The target is a C_GCAxxG_C_C family protein from Eubacteriales.

Target sequence: MSKQLDPKEILELFSQSIHCSQIVVREWADDLGLDEEIMMRMAAPFGGGAFSGNMCGAVCGALMLLGAEYGHFEPGDTEGNENMIAKIGEFKQRFTEANGSLICQEIIGYNLGVPGESERAFASGVIAKKCPNCVNTALEILDDMLG

The site joins two stretches of the target chain, both largely helical. One runs from Lys8 through Glu12 and Ser15 to the loop residue Ser17. The other runs from the loop at Pro115 and Gly116 through Glu119, Phe122 and Ala123 to Ala128.

The starting design is a 71-residue minibinder: GFSEEQERRLRELFDDLLLAIEIFIDFLKEKKEQFAENPDEEDMELAAIQIKFFPNRFPQLIRRIINVINQ

Modelled complex:
């Protein structure tokens, strides 16, 4: 099941204040039996590398989805904890190989938590060049891991 | 009067709004020149998408200023 999106659709969502983390969880919520609105609201703070240039929002959205599938809940579930860590490690390694980094600021060259930087990043074209690919890479890896 | 905290936040938010406007103006000038010299349909389509970001950003910054004034 392929969840690849048109890069122009992704950019249109960005212009409407929908962030890469939200796009990733939106594409998978129904498939995993999760409430789309709740998932998107929970993912919102992770846009722009948590609006601090930190971990890429597409990565964070993917980790939320992997948590829904592989996350442990019970105190003392060390086997579940180790399995979850292995699954997110697989995702992070593949994402890094494809995009060079897990970190928003390192991928696009701007810290979206600094005044003016989001405007500069959009105006430079780097968001259009890099971020839709980050979203689609995350979705591709999730197709393999959750599909 | 405004508290010292409110005054500092207002100065920062006005600066943020002015900066965003200046970046938008610079972007428009750049695209006008680019498309006068080397028109390309794909680049124009991308610029149209990029432009949409700025109209959404300005109301957000204005709302933040209003919120600080109203506490």
């Amino acid at each position: 099941m392929s969840k690849q999106l048109d890069p122009k659709e992704i950019l249109e969502l960005f212009s409407q204040s929908i962030h890469c983390s939200q796009i990733v969880v939106r594409e998978w919520a129904d498939d995993l039996g999760l409430d789309e609105e709740i998932m998107m609201r929970m993912a919102a703070p992770f846009g722009g590398g948590a609006f601090s240039g930190n971990m890429c929002g597409a990565v964070c959205g993917a980790l939320m989805l992997l948590g829904a599938e592989y996350g442990h809940f019970e105190p003392g579930d060390t086997e579940g904890n180790e399995n979850m860590i292995a699954k997110i490690g697989e995702f992070k390694q593949r994402f890094t190989e494809a995009n060079g980094s897990l970190i928003c600021q390192e991928i696009i060259g701007y810290n979206l938590g600094v005044p003016g930087e989001s405007e500069r990043a959009f105006a430079s074209g780097v968001i259009a060049k890099k971020c839709p690919n980050c979203v689609n890479t995350a979705l591709e890896i999730l197709d393999d891991m959750l599909g | 009067g405004f508290s010292e905290e409110q005054e500092r936040r207002l100065r920062e938010l006005f600066d943020d709004l002015l900066l965003a406007i200046e970046i938008f103006i610079d972007f428009l000038k750049e695209k006008k020149e680019q498309f006068a010299e080397n028109p390309d349909e794909e680049d124009m389509e991308l610029a149209a998408i990029q432009i949409k970001f700025f109209p959404n950003r300005f109301p957000q910054l204005i709302r933040r200023i209003i919120n600080v004034i109203n506490q």

All structures and binding outcomes here are computed predictions, not laboratory measurements. Each variant is made from the template, the best design so far, and compared with it. Changes are always to the binder, which meets the target with two helices.

The first variant is F27Q/N56T. The binder's Phe27, on helix 1, rests against target Ala123, and Asn56, on helix 2, hydrogen-bonds to the backbone of target Ser15. With this pair included, the binder is predicted to underperform the template. No reliable bound arrangement emerges. Losing the ring or shortening the hydrogen-bonding side chain could be responsible.

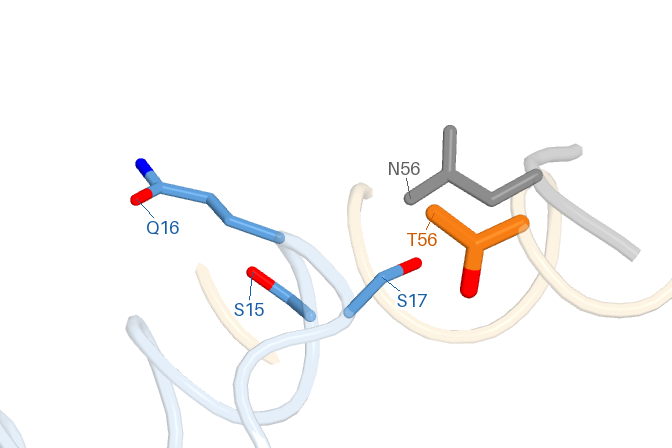
N56T beside target Ser15 and Ser17, with the old side chain gray, the new one orange and target residues blue. In every panel, a dashed line is a polar contact in that particular model; a bond that most other predictions lack is treated as absent in the text.

I23Y/Q60L replaces Ile23, which lies against target Gly116, Glu119 and Arg120, and Gln60, which hydrogen-bonds to target Ser17. This variant's predicted grip is looser than before. Its placement is uncertain, but tyrosine may be too bulky for the space isoleucine fills.

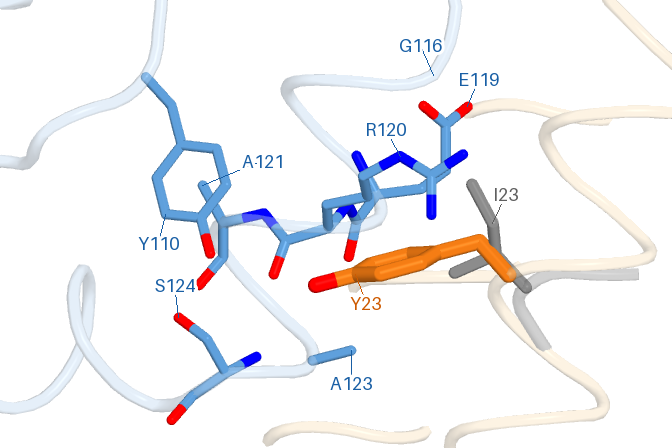
I23Y laid onto the template's pose, near target Gly116, Glu119 and Arg120.

L19R/I23L/F54Y changes Ile23 again, along with Leu19, which touches target Gly116, and Phe54, which touches target Glu119. As for binding, it is predicted to be looser. The complex cannot be modelled with confidence, so the added charge, altered branching and new hydroxyl all remain suspects.

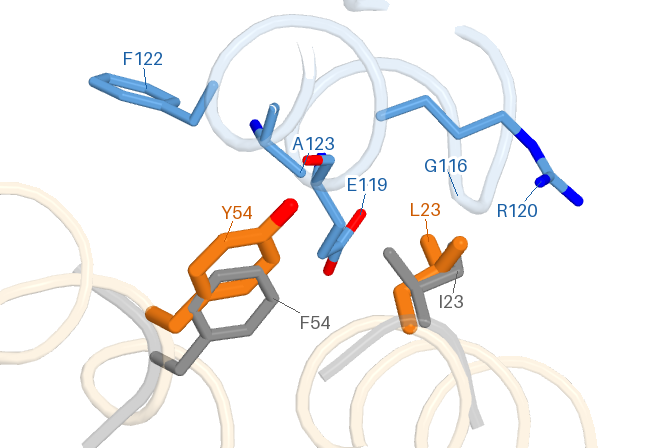
I23L and F54Y laid onto the template's pose, near target Gly116, Glu119 and Ala123.

F54L/R57Q alters two helix 2 partners of target Glu119: Phe54 leans on it, and Arg57 forms a salt bridge with it. In this variant, the modelled bond with the target is stronger than in the template. Leu54 touches target Glu119 and Ala123, and Gln57 hydrogen-bonds to Glu119. The binder's Ala20 and Phe53 leave that glutamate, and Phe53 gains target Ser15. Smaller side chains may fit better here, though neither change can be credited alone. Both are carried forward.

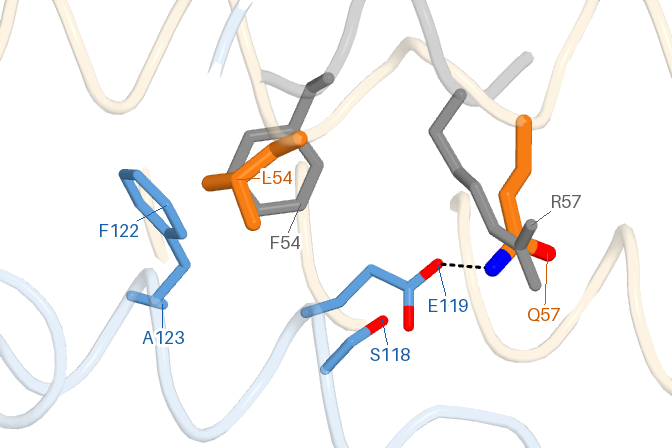
F54L and R57Q with target Ser118, Glu119, Phe122 and Ala123.

K52S replaces the helix 2 lysine that pairs with target Glu12. When you put it into the binder, predicted affinity falls. No dependable pose is found, but serine is short and neutral, so loss of the salt bridge is the likely cause.

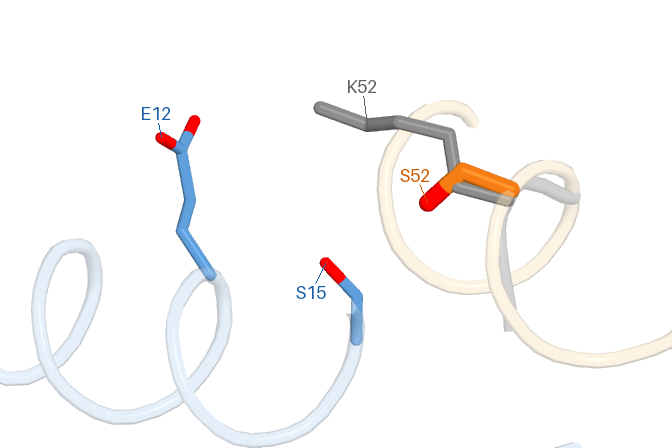
K52S with target Glu12 and Ser15.

I51T changes a helix 2 residue that has no lasting contact with the target. Computed binding is down against the template. Thr51 makes no steady contact either, yet the binder's Phe53 loses target Ser118. Isoleucine may support the binder's own packing in a way that the more polar threonine cannot.

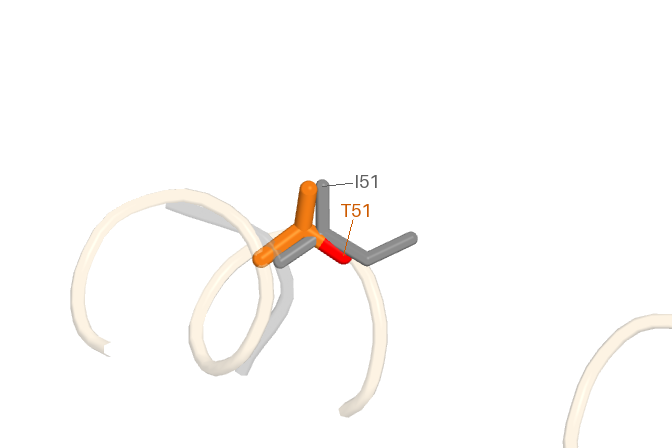
I51T, with no target residue close enough to draw.

P55L changes another helix 2 residue without a steady target partner. With it included, the binder is expected to outbind the template by a wide margin. Leu55 also stays off the target, but other contacts adjust: Asn56 trades the backbone of target Ser15 for a hydrogen bond to Ser17, Ala20 and Gln57 settle against target Glu119, and Leu54 leaves target Ala123. Proline lacks the amide hydrogen that a helix normally uses, so replacing it probably makes this helix more regular. P55L joins the template.

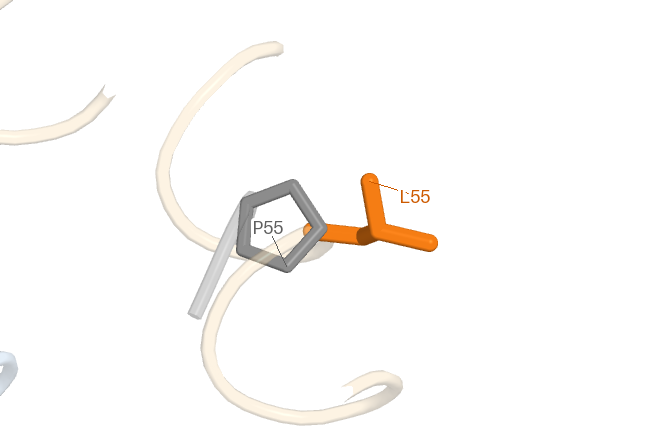
P55L, with no target residue near enough to show.

In E42R/E45F/N56K, Glu42 has no steady partner, Glu45 forms a salt bridge with target Lys8, and Asn56 hydrogen-bonds to target Ser17. The variant's predicted grip is far looser than before. Arg42 stays free, Phe45 lies against target Lys8, and Lys56 still bonds to target Ser17, while Lys52 replaces Phe53 against target Ser15. The lost salt bridge and the added positive charge may both contribute.

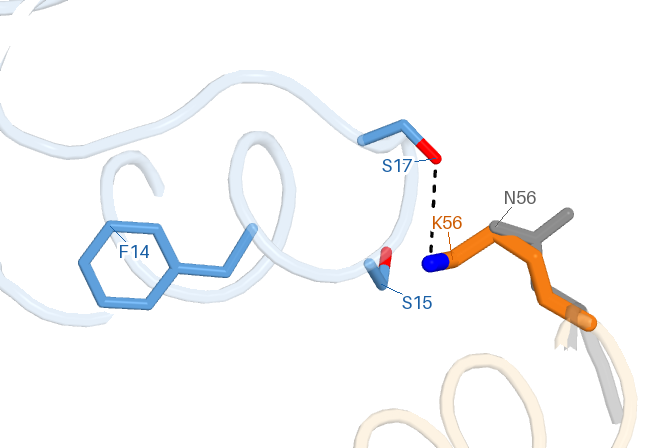
N56K with target Phe14, Ser15 and Ser17.

E7Q removes a charge from helix 1, at a position with no regular target contact. This binder is predicted to bind about as well as the template. Gln7 is likewise unengaged, suggesting that the charge matters little. The change is not kept.

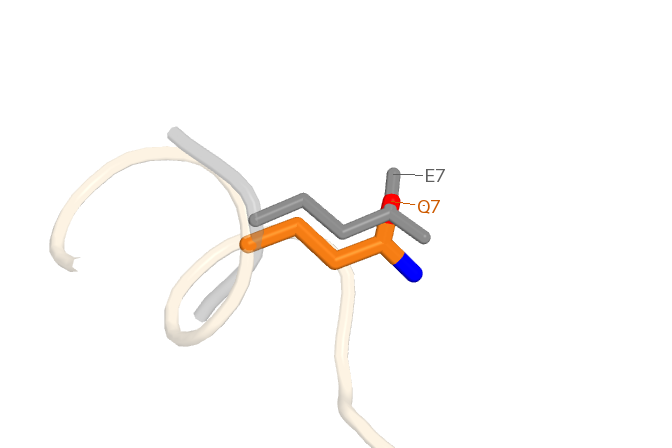
E7Q, with no target residue within drawing range.

E5Q/F58I/P59A changes one residue in helix 1 and two in helix 2, none in steady contact with the target. Here the computed bond is stronger than in the template. The new residues remain off the interface, but Gln57 now hydrogen-bonds to target Ser118 and Glu119. Removing another helical proline is a plausible reason, although no variant isolates it. All three changes are carried forward.

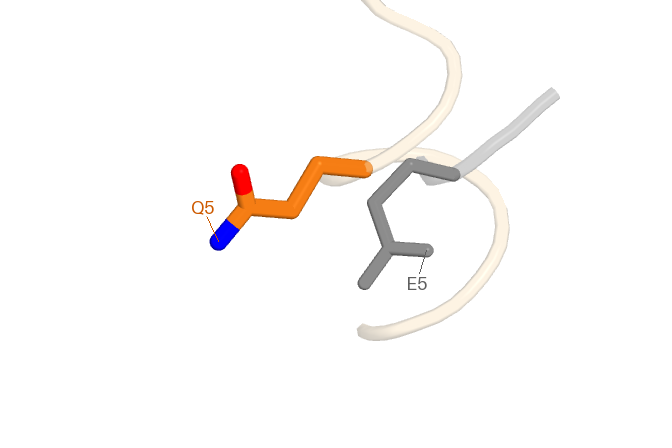
E5Q, with no target residue close enough to appear.

Q60T shortens the side chain that reaches from late in helix 2 to hydrogen-bond with target Ser17. When you put it in, predicted affinity holds. Thr60 has no lasting contact, so that bond seems dispensable, perhaps because the binder's Asn56 also engages the serine. The template keeps Gln60.

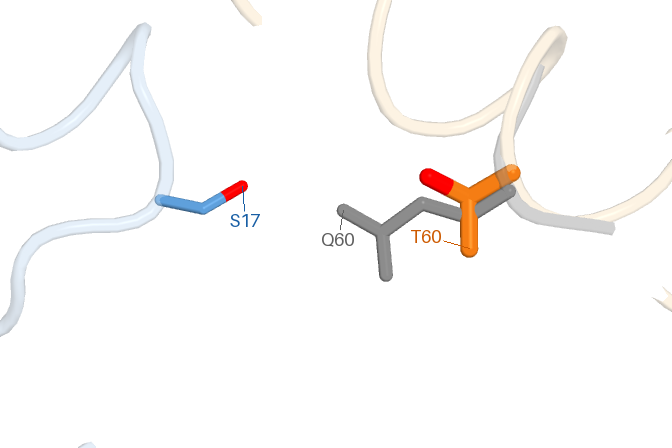
Q60T with target Ser17.

Q6R/L54F changes Gln6, which has no steady partner, and restores phenylalanine where Leu54 touches target Glu119. Predicted binding is down against the template. Arg6 stays free, while Phe54 touches target Glu119 and Ala123, Phe53 gains target Glu119, and Leu19 gains target Pro115. However, Gln50 loses its hydrogen bond to the backbone of target Ala123, and Gln57 no longer nestles against target Glu119. The ring may disturb its neighbours, though the arginine could also contribute.

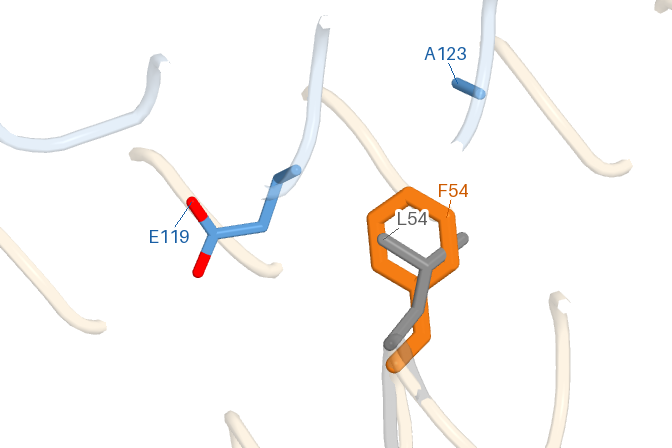
L54F with target Glu119 and Ala123.

F53H changes the ring that spans both stretches of the site, touching target Ser15, Ser118 and Phe122. As long as it is included, the binder is expected to fall far short of the template. His53 keeps target Ser15 and Phe122 and hydrogen-bonds to the backbone of target Phe14, but it loses Ser118, and Gln57 loses its hydrogen bond to target Glu119. A new polar bond apparently cannot replace the larger, nonpolar ring.

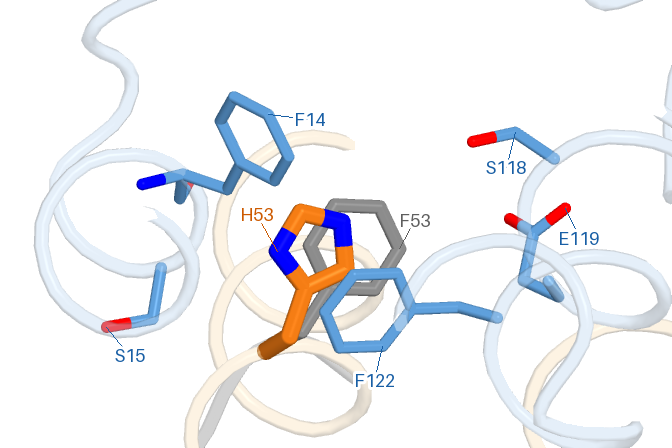
F53H with target Phe14, Ser15, Ser118 and Phe122.

E45D/L54K/N56L alters the salt bridge to target Lys8, the packing against target Glu119 and the hydrogen bond to target Ser17, respectively. The variant's modelled grip is far looser than before, and no trustworthy pose emerges. Aspartate may reach too short a distance, lysine may pack poorly, and leucine's side chain cannot hydrogen-bond.

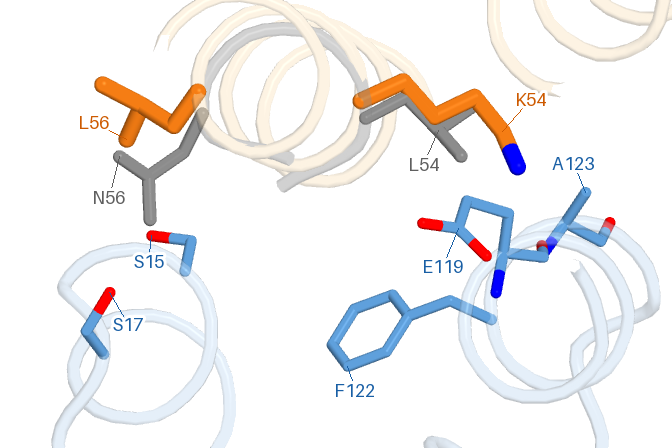
N56L and L54K laid onto the template's pose, near target Ser15, Ser17 and Glu119.

I23M changes only the helix 1 isoleucine lying against target Gly116, Glu119 and Arg120. This binder is predicted to bind far more loosely. Met23 touches the same residues, but Leu19 loses target Gly116 and Ala20 loses target Glu119. Compact, branched isoleucine probably seats the helix better than long, flexible methionine, which fits the earlier variants containing tyrosine or leucine here.

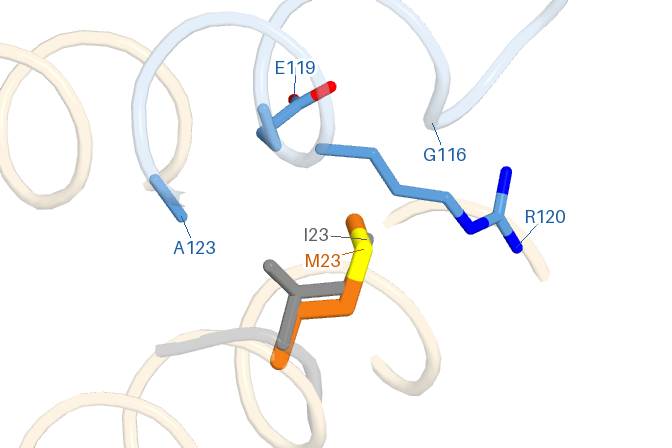
I23M with target Gly116, Glu119, Arg120 and Ala123.

L19F/F27A/I49P replaces Leu19, beside target Gly116, Phe27, beside target Ala123, and Ile49, which lies across target Lys8, Leu11 and Glu12. In this variant, the predicted bond is much weaker than in the template. The binder cannot be placed reliably. Proline probably distorts helix 2, and the other changes may spoil the fit of helix 1.

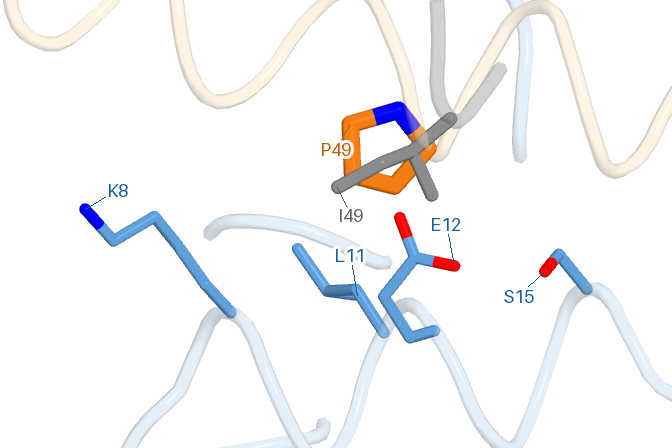
I49P with target Lys8, Leu11, Glu12 and Ser15.

F27P/Q57E replaces the ring on target Ala123 and the glutamine that hydrogen-bonds to target Ser118 and Glu119. When you put both in, predicted affinity falls sharply. With no credible pose, the likely reasons come from chemistry: proline disrupts helix 1, and Glu57 would repel target Glu119.

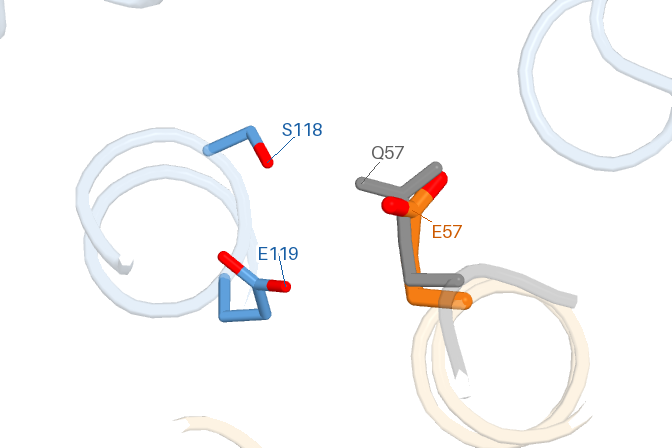
Q57E with target Ser118 and Glu119.

In L19Q/Q50F/N56A, Leu19 touches target Gly116, Gln50 hydrogen-bonds to the backbone of target Phe122 and Ala123, and Asn56 bonds to target Ser17. Computed binding is far down against the template. Gln19 touches and hydrogen-bonds to target Arg120, Phe50 lies against target Phe122, Gly125 and Ala128, and Ala56 only grazes target Ser15. Leu46 also loses target Ala128, and Gln60 loses target Ser17. The new contacts seemingly fail to repay the lost hydrogen bonds.

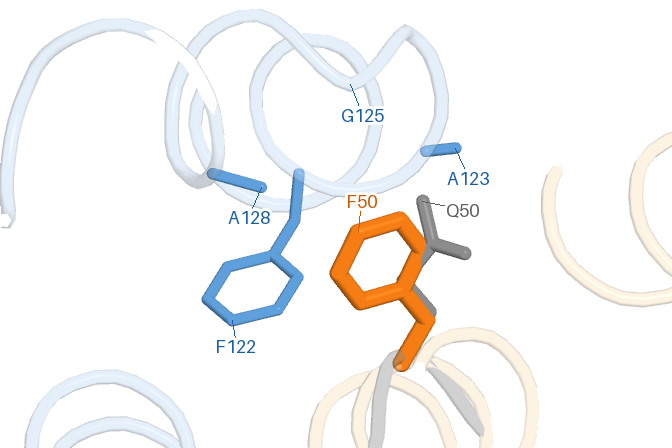
Q50F with target Phe122, Ala123, Gly125 and Ala128.

The best design overall carries E5Q/F54L/P55L/R57Q/F58I/P59A. It is predicted to bind far better than the starting design, and its interface is modelled with confidence.

Final sequence: GFSEQQERRLRELFDDLLLAIEIFIDFLKEKKEQFAENPDEEDMELAAIQIKFLLNQIAQLIRRIINVINQ

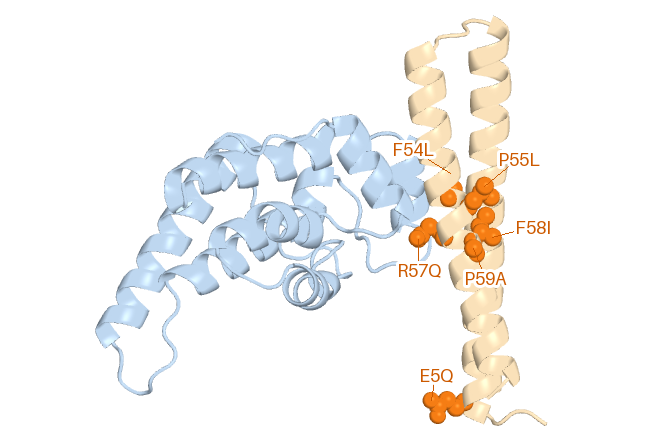
The whole final complex, with the target pale blue, the binder pale orange and side chains that differ from the start as orange spheres.

Against this target, the predictions favor closely fitted nonpolar side chains flanked by polar partners. Single changes give the clearest evidence: the binder does best with isoleucine at 23 against target Gly116, Glu119 and Arg120, phenylalanine at 53 between target Ser15 and Phe122, and lysine at 52 opposite target Glu12. Combined changes suggest, less firmly, keeping the binder's Glu45 for target Lys8, nonpolar residues at 19, 27 and 49, and leucine at 54. They also point to neutral amides, with Gln50 for the target backbone at Phe122 and Ala123, Asn56 for target Ser17, and Gln57 for target Ser118 and Glu119. Binder positions 7 and 60 tolerate the changes tried.

Behind the interface, the predictions favor a helix 2 that keeps Ile51 and is free of proline, most clearly with leucine at 55. They argue against putting proline into either helix, setting like charges opposite each other, and adding bulk at the expense of existing hydrogen bonds.